User: The target is an oxidoreductase from Microlunatus sp. Gsoil 973, possibly one domain of it: MSGPNWLRATITDAEPLTDRSRSLRLTVPGWTASLPGQHVDVRLTAPDGYQAARSYSLATSGPGEDLELGIDRLPDGEVSPYLVDIAQIGDSLEVRGPLGGWFVWRPDDPRPIQMIAGGSGVVPFIAMIRARAAAPDGTPFRLLYSVGSPATSMYRSYLENPPAGVTVDWIYSRTAPAGTTRPAGRLTKLDLEKCAVPVHDGPLNYICGSTGFAEHVSQLLIDQGHPASMIKIERYGGN

The starting design is an 81-residue minibinder: MKKDEKELEELKKKLIELLEKLKKKTKNKEQIEKLIEFFKKAKMNKEKAEKIIKILEKLIKDPEFTGISASYFLSFMRIIS

Structure prediction before any mutation:
Amino acid sequence: MSGPNWLRATITDAEPLTDRSRSLRLTVPGWTASLPGQHVDVRLTAPDGYQAARSYSLATSGPGEDLELGIDRLPDGEVSPYLVDIAQIGDSLEVRGPLGGWFVWRPDDPRPIQMIAGGSGVVPFIAMIRARAAAPDGTPFRLLYSVGSPATSMYRSYLENPPAGVTVDWIYSRTAPAGTTRPAGRLTKLDLEKCAVPVHDGPLNYICGSTGFAEHVSQLLIDQGHPASMIKIERYGGN
Amino acid sequence: MKKDEKELEELKKKLIELLEKLKKKTKNKEQIEKLIEFFKKAKMNKEKAEKIIKILEKLIKDPEFTGISASYFLSFMRIIS
């Protein structure tokens, strides 16, 4: 038994997001639809038939055959260096999806949404924010985006001017902009007290990032009083 | 310096020269420049360098060459890894 079939995709646009990350837009004949928070597998095939496949978060959702992926380059990876550094408009690759059913936002969910991202973990939240912006009656969204520096922030210009109903706070772990009062460092209990949605508002919490980031943040939310049933986690390997 | 180390350096120089020739044959020069940077930093032994050179020589002789495909890039990454 296997999941969805592999579809041939064509790259229609490519935009740098950082020195090591890229937005790729694909046209995928035969694609059905996705929910915000879902991901795809991307497969490359060598001339001798060798194949490598990796999962990437969708930055878009909904019906239609046009997809966007946000991709961070892994130094030792087989797929992401091609996608970030080498791929060009008109290139073909294979995609399979949508994948994932737990880490999704549905527009009819009445709960406030709290998103906590580490690094490239921001990409599924781009899909959620875009889906909220397309819905006339969206619930409040708050994004806490933990990232090394402004220069390594994916989708920075979009998140600096977020859609109505969306609040974004940056948590710089390595280098903060000049003039900021928060010292650079990992996300803390104080950051949640200052920036996050209060427990009594009953938010649905989404965490996406490395395993260490997700473990750290989920523990902070539990210690703050959020029920485990109100915390959804999607992990990427050590980045 | 050992004989193998000198031979490796000569192979890496040839590898870069072949990429420079490929750059002249494509409109997407940036793609090839990225590959040159990648291979300058990559750790490889003599066997890996020779495999990459064989692929590059095949591409240079290809009259339909327009750029590095996903499939050939995967071949390079498989060799290096």

Where do they meet?

Advisor: All structures and binding effects here are predicted, not measured. Binder helix 2 and the loop residue Ile68 lie against target Ile86. Binder helix 4 spans the target's helical Pro81, Tyr82 and Ile86 and a strand-and-loop stretch from Leu44 to Ala52.

User: Does tyrosine in place of the binder's Phe73 disrupt association with the target?

Advisor: Yes, association is predicted to weaken. Either ring, on helix 4, rests against target Pro81, Tyr82 and Ile86, but binder Leu74 loses contact with target Glu78. The added hydroxyl may shift the local fit. The starting design remains the current lead.

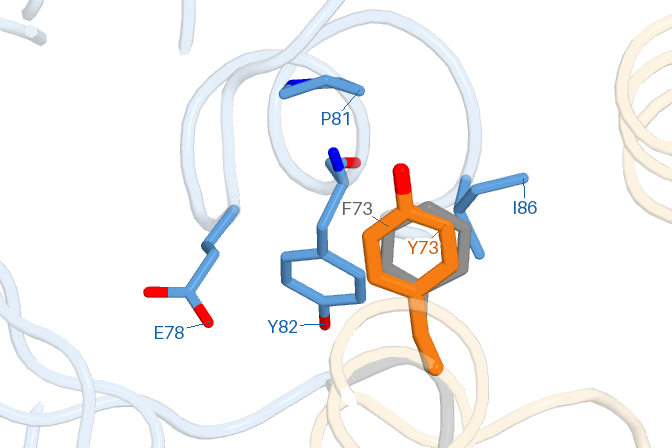
Tyrosine in place of binder Phe73, with the old side chain gray, the new one orange, and target Glu78, Pro81, Tyr82 and Ile86 blue. Throughout, dashed lines are the polar contacts of just the one model drawn; a bond that most other predictions lack is treated as absent in the text.

User: Might a variant with alanine in place of Leu35 and arginines in place of Ile68 and Ser75 bind more poorly?

Advisor: Yes, far poorer binding is expected, with no reliable placement on the target. Binder Leu35 and Ile68 both cover target Ile86, while Ser75 grazes target Ala46 and Pro47. Losing hydrophobic cover or adding bulky charges could be responsible.

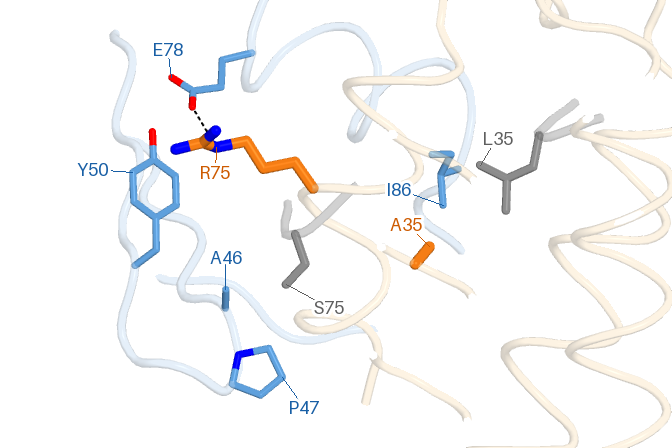
Arginine in place of binder Ser75 and alanine in place of Leu35, with target Ala46, Pro47 and Ile86.

User: Would isoleucine in place of Gln31, leucine in place of Ser69 and glutamate in place of Arg78 make a stronger or weaker candidate?

Advisor: Much weaker, the predictions suggest, and its position is uncertain. Isoleucine cannot reproduce Gln31's hydrogen bond to the backbone of target Ile86, and glutamate could repel target Asp48, Arg78's salt-bridge partner. The binder's loop residue Ser69 only brushes target Tyr82. No single mutation can be blamed.

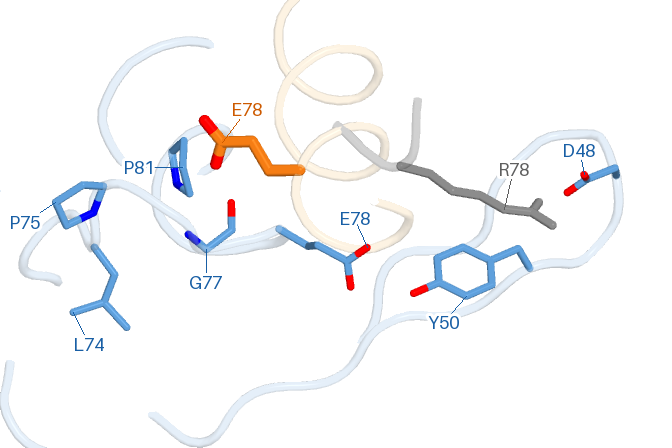
Glutamate in place of binder Arg78, overlaid on the earlier pose, with target Asp48, Tyr50 and Glu78.

User: Is a variant with isoleucine in place of Phe38, tyrosine in place of Phe73 and alanine in place of Met77 an upgrade or a downgrade?

Advisor: A predicted upgrade, and all three mutations enter the current lead. On helix 2, Ile38 reaches target Ile86, whereas phenylalanine has no steady contact. On helix 4, Tyr73 keeps target Tyr82 and Ile86 but leaves Pro81, and Ala77, like methionine, only skims the surface. Binder Lys34 gains contact with target Asp85, while binder Asn28 loses its packing against target Gln88. Since tyrosine alone fares worse, its companions probably help, though their shares are unknown.

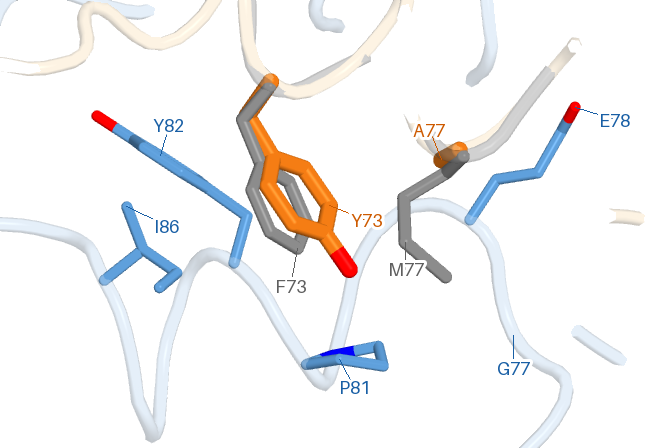
Tyrosine in place of binder Phe73 and alanine in place of Met77, with target Glu78, Pro81, Tyr82 and Ile86.

User: Is serine in place of Tyr72 a gain-of-affinity mutation?

Advisor: Yes, computed affinity improves, and Ser72 joins the current lead. The tyrosine on helix 4 leans on target Pro47, whereas serine makes no lasting contact. The contacts do not explain the gain.

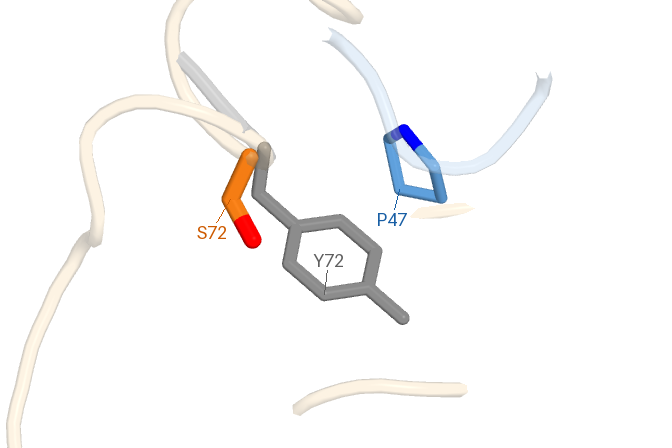
Serine in place of binder Tyr72, with target Pro47.

User: Does tyrosine in place of Leu74 disrupt association?

Advisor: Yes, severely in the prediction, which finds no dependable bound arrangement. This helix 4 leucine nestles among target Leu44, Thr45, Ala46, Tyr50, Gln51, Ala52 and Glu78. Such close surroundings probably leave too little room for a rigid aromatic ring.

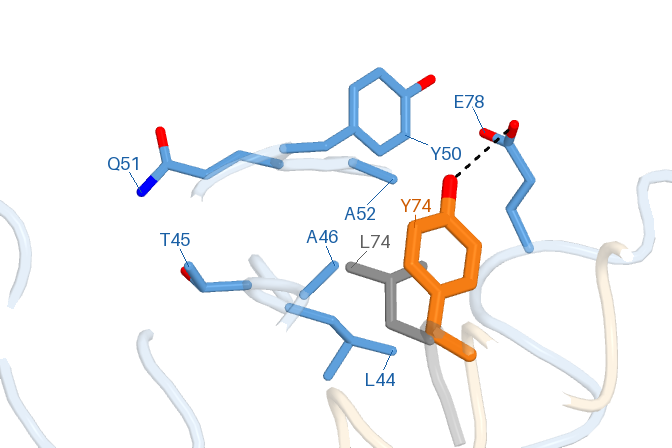
Tyrosine in place of binder Leu74, with target Leu44, Thr45, Ala46, Tyr50 and Glu78.

User: Might methionine in place of Ala70, tyrosine in place of Ser71 and lysine in place of Arg78 give poorer binding?

Advisor: Yes, much poorer binding is expected, without a settled pose. On helix 4, Ala70 sits against target Tyr82, and Ser71 against target Ala46 and Pro47, so larger residues may push the helix away. Lysine keeps the positive charge but may reach target Asp48 less well. These effects cannot be separated here.

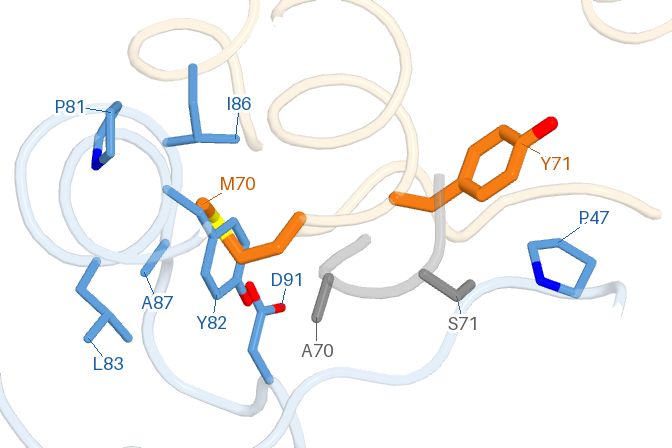
Tyrosine in place of binder Ser71 and methionine in place of Ala70, overlaid on the earlier pose, with target Pro47 and Tyr82.

User: Would valine in place of Ala70, on its own, make a stronger or weaker candidate?

Advisor: Far weaker, by prediction, with no convincing docking. Alanine's methyl group appears to fit closely against target Tyr82. Valine branches right beside the backbone, which may crowd that ring and also suits a helix less well.

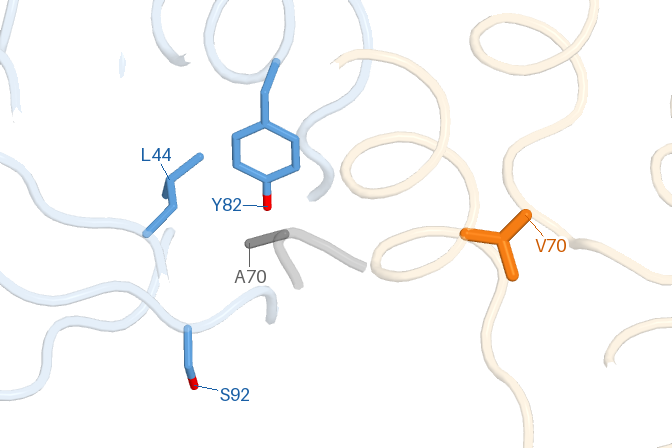
Valine in place of binder Ala70, overlaid on the earlier pose, with target Leu44, Tyr82 and Ser92.

User: Is isoleucine in place of Ala70 an upgrade or a downgrade?

Advisor: A large predicted downgrade, again with uncertain placement. Isoleucine has valine's branching and an extra carbon, so greater hydrophobicity seems unable to replace alanine's compact fit against target Tyr82.

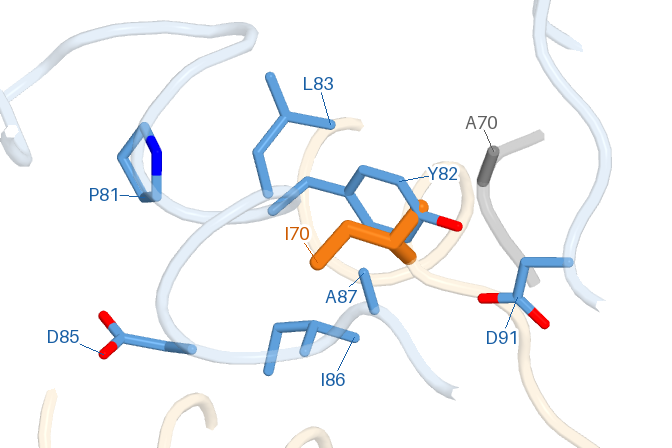
Isoleucine in place of binder Ala70, overlaid on the earlier pose, with target Pro81, Tyr82 and Ile86.

User: Is arginine in place of Gln31 a gain-of-affinity mutation?

Advisor: No, it sharply reduces predicted affinity. From helix 2, arginine still touches target Ile86 and adds a hydrogen bond to target Gln88 and a salt bridge to target Asp91. However, glutamine's bond to the Ile86 backbone disappears, and binder Lys34 and Ile68 lose target Asp85 and Ile86, respectively. The new polar contacts apparently cannot repay those losses.

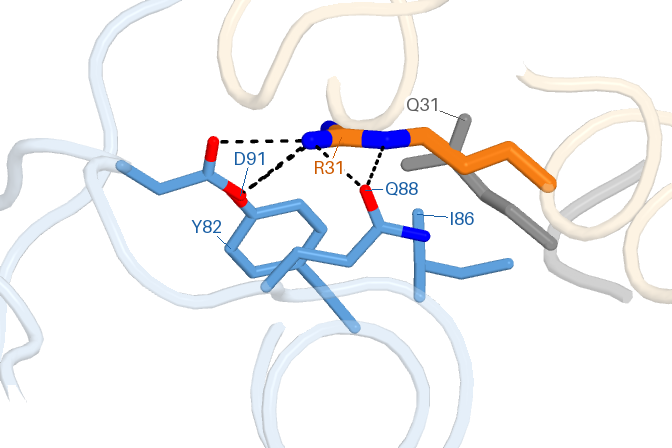
Arginine in place of binder Gln31, with target Ile86, Gln88 and Asp91.

User: Does alanine in place of Leu74 disrupt association?

Advisor: No, association is predicted to improve, and Ala74 enters the current lead. Alanine keeps target Leu44, Thr45 and Ala46 while giving up Tyr50, Gln51, Ala52 and Glu78. Binder Ser71 stops resting on target Ala46 and Pro47 and now hydrogen-bonds to the Thr45 backbone. A smaller residue may let helix 4 seat better, which would also fit tyrosine's poor showing here.

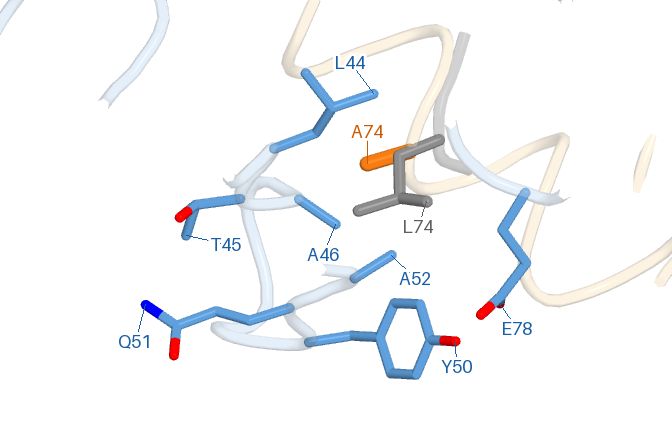
Alanine in place of binder Leu74, with target Leu44, Thr45, Ala46 and Tyr50.

User: Might the variant with tyrosine in place of Leu35 bind more poorly?

Advisor: Yes, far poorer binding is expected, and no trustworthy complex emerges. In the current lead this helix 2 leucine hardly reaches target Ile86, so lost contact explains little. Tyrosine might instead disturb packing between the binder's helices.

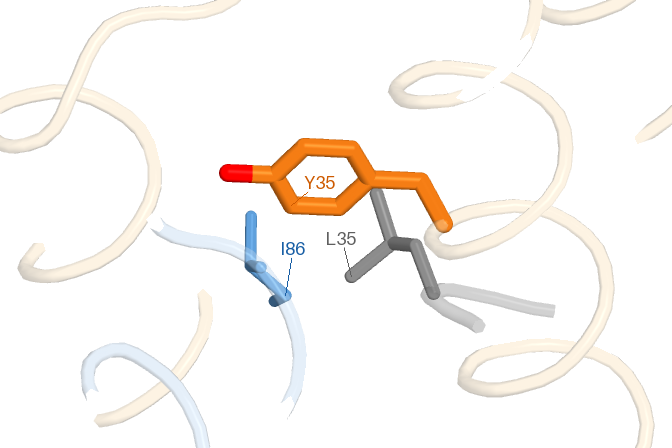
Tyrosine in place of binder Leu35, with target Ile86.

User: Would methionine in place of Ala70, arginine in place of Ser75 and phenylalanine in place of Arg78 make a stronger or weaker candidate?

Advisor: Much weaker, as modelled, with the pose unresolved. Helix 4 gains bulk beside target Tyr82 and near Ala46 and Pro47, and loses the charge that pairs with target Asp48. Any of these could contribute.

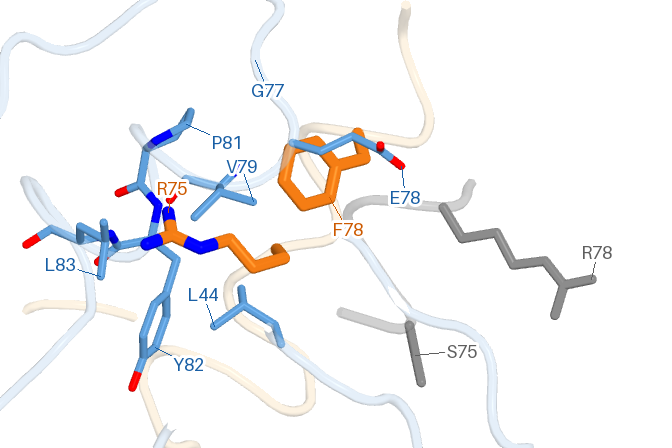
Phenylalanine in place of binder Arg78 and arginine in place of Ser75, overlaid on the earlier pose, with target Glu78, Pro81 and Tyr82.

User: Is leucine in place of Ser71 an upgrade or a downgrade?

Advisor: A steep predicted downgrade, leaving no clear binding geometry. The serine links helix 4 to the backbone of target Thr45. Leucine's side chain cannot hydrogen-bond and is probably too large to sit so near the strand.

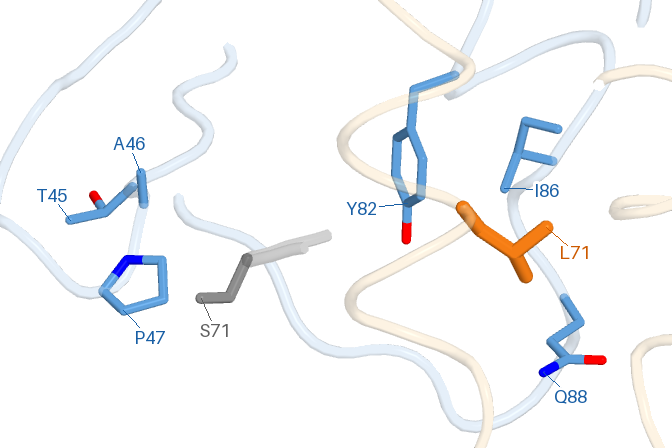
Leucine in place of binder Ser71, overlaid on the earlier pose, with target Thr45, Ala46 and Pro47.

User: Do glutamine in place of Asn28, tryptophan in place of Lys34 and phenylalanine in place of Ala70 bring a gain of affinity?

Advisor: No, computed affinity falls greatly, and the binder cannot be placed reliably. In the current lead, Asn28 hydrogen-bonds from a loop to target Gln88, Lys34 touches target Asp85, and Ala70 meets target Tyr82. Crowding at position 70 would fit the earlier variants, but the other mutations may also matter.

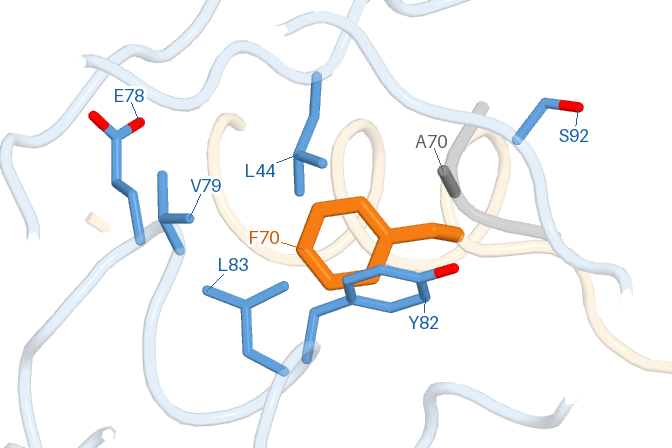
Phenylalanine in place of binder Ala70, overlaid on the earlier pose, with target Leu44 and Tyr82.

User: Do leucine in place of Lys34, tyrosine in place of Leu35 and asparagine in place of Arg78 disrupt association?

Advisor: Yes, heavy disruption is predicted, with no well-defined complex. The variant removes positive charges beside target Asp85 and Asp48. Tyrosine at binder position 35 is already unfavorable alone, so the cost of losing those charges is unclear.

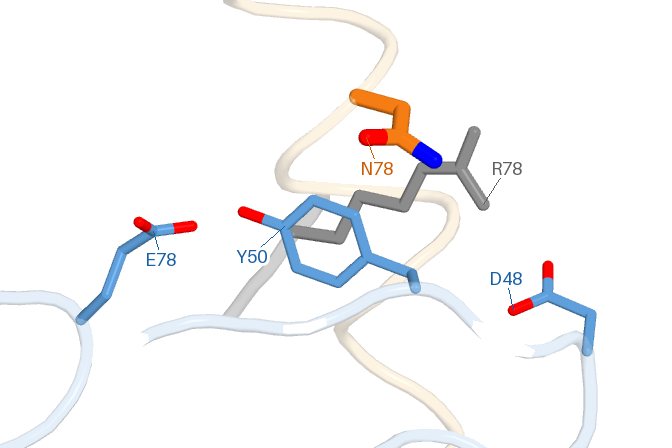
Asparagine in place of binder Arg78, overlaid on the earlier pose, with target Asp48, Tyr50 and Glu78.

User: Might lysine in place of Asn28, tryptophan in place of Gln31 and leucine in place of Ile68 give poorer binding?

Advisor: Yes, far poorer binding is expected, and the new contacts are uncertain. The original residues supply hydrogen bonds to target Gln88 and the Ile86 backbone, plus packing around Ile86. Reshaping all three together may spoil that arrangement.

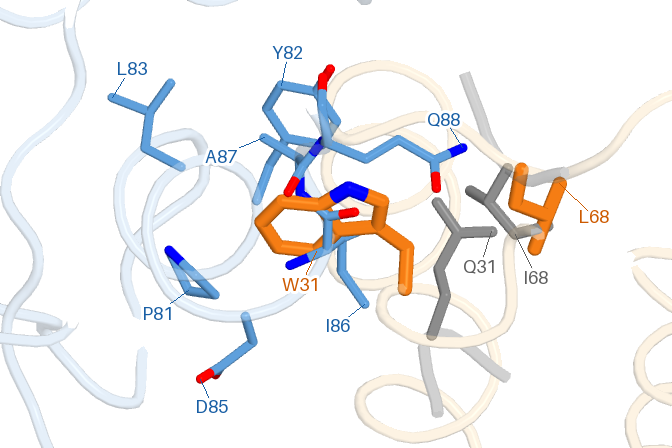
Tryptophan in place of binder Gln31 and leucine in place of Ile68, overlaid on the earlier pose, with target Tyr82, Ile86 and Gln88.

User: Would leucine in place of Tyr73 make a stronger or weaker candidate?

Advisor: Much weaker, the prediction suggests, with no secure docking. The tyrosine on helix 4 lies against target Tyr82 and Ile86. Leucine is hydrophobic but may lack the broad, flat face needed to span them.

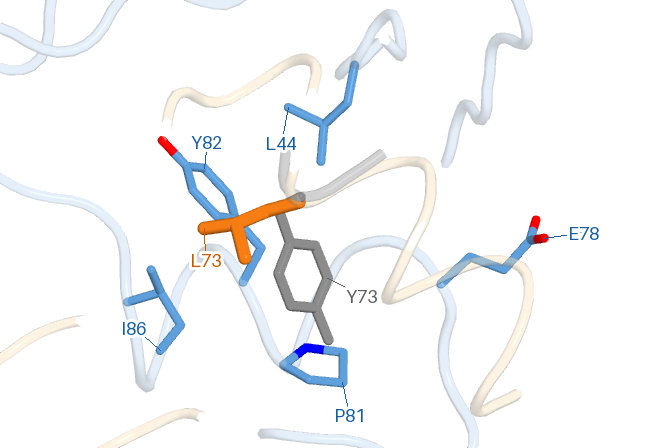
Leucine in place of binder Tyr73, with target Pro81, Tyr82 and Ile86.

User: Which design is best overall?

Advisor: The one carrying Ile38, Ser72, Tyr73, Ala74 and Ala77 is predicted to bind far better than the start, with a confidently modelled interface. Its sequence is: MKKDEKELEELKKKLIELLEKLKKKTKNKEQIEKLIEIFKKAKMNKEKAEKIIKILEKLIKDPEFTGISASSYASFARIIS

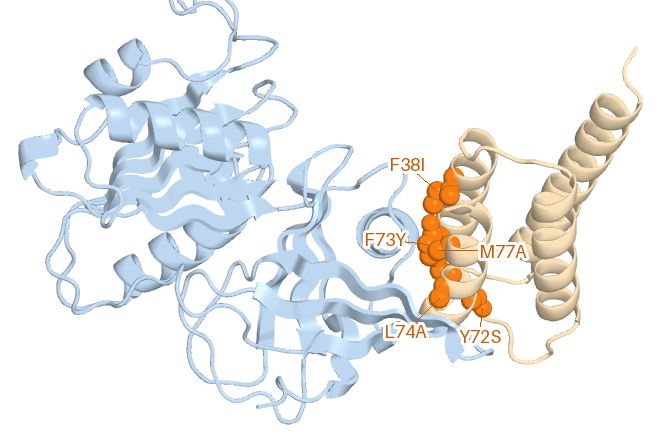
The final complex, with the target pale blue, the binder pale orange, and side chains that differ from the start as orange spheres.

User: What does this target want from a binder?

Advisor: The predictions favor hydrophobic cover for target Ile86, here from binder Ile38, Ile68 and an aromatic ring at 73 that also meets target Tyr82. Where helix 4 approaches closely, they favor small residues: alanine at 70 against target Tyr82, serine at 71 by the Thr45 backbone, and alanine at 74 against Leu44 through Ala46. Serine also beats tyrosine at 72, without a steady contact.

Around that core, the best design keeps binder Gln31 bonded to the target's Ile86 backbone, Asn28 bonded to target Gln88, Lys34 beside target Asp85, and Arg78 paired with target Asp48. Of these, only Gln31 is tested alone. Binder Ala77 and Ser81 rest against target Glu78.

The predictions argue against enlarging binder positions 70, 71 or 74, and against tyrosine at 35, arginine at 31 or leucine at 73. At this site, a close fit appears to matter more than extra contacts.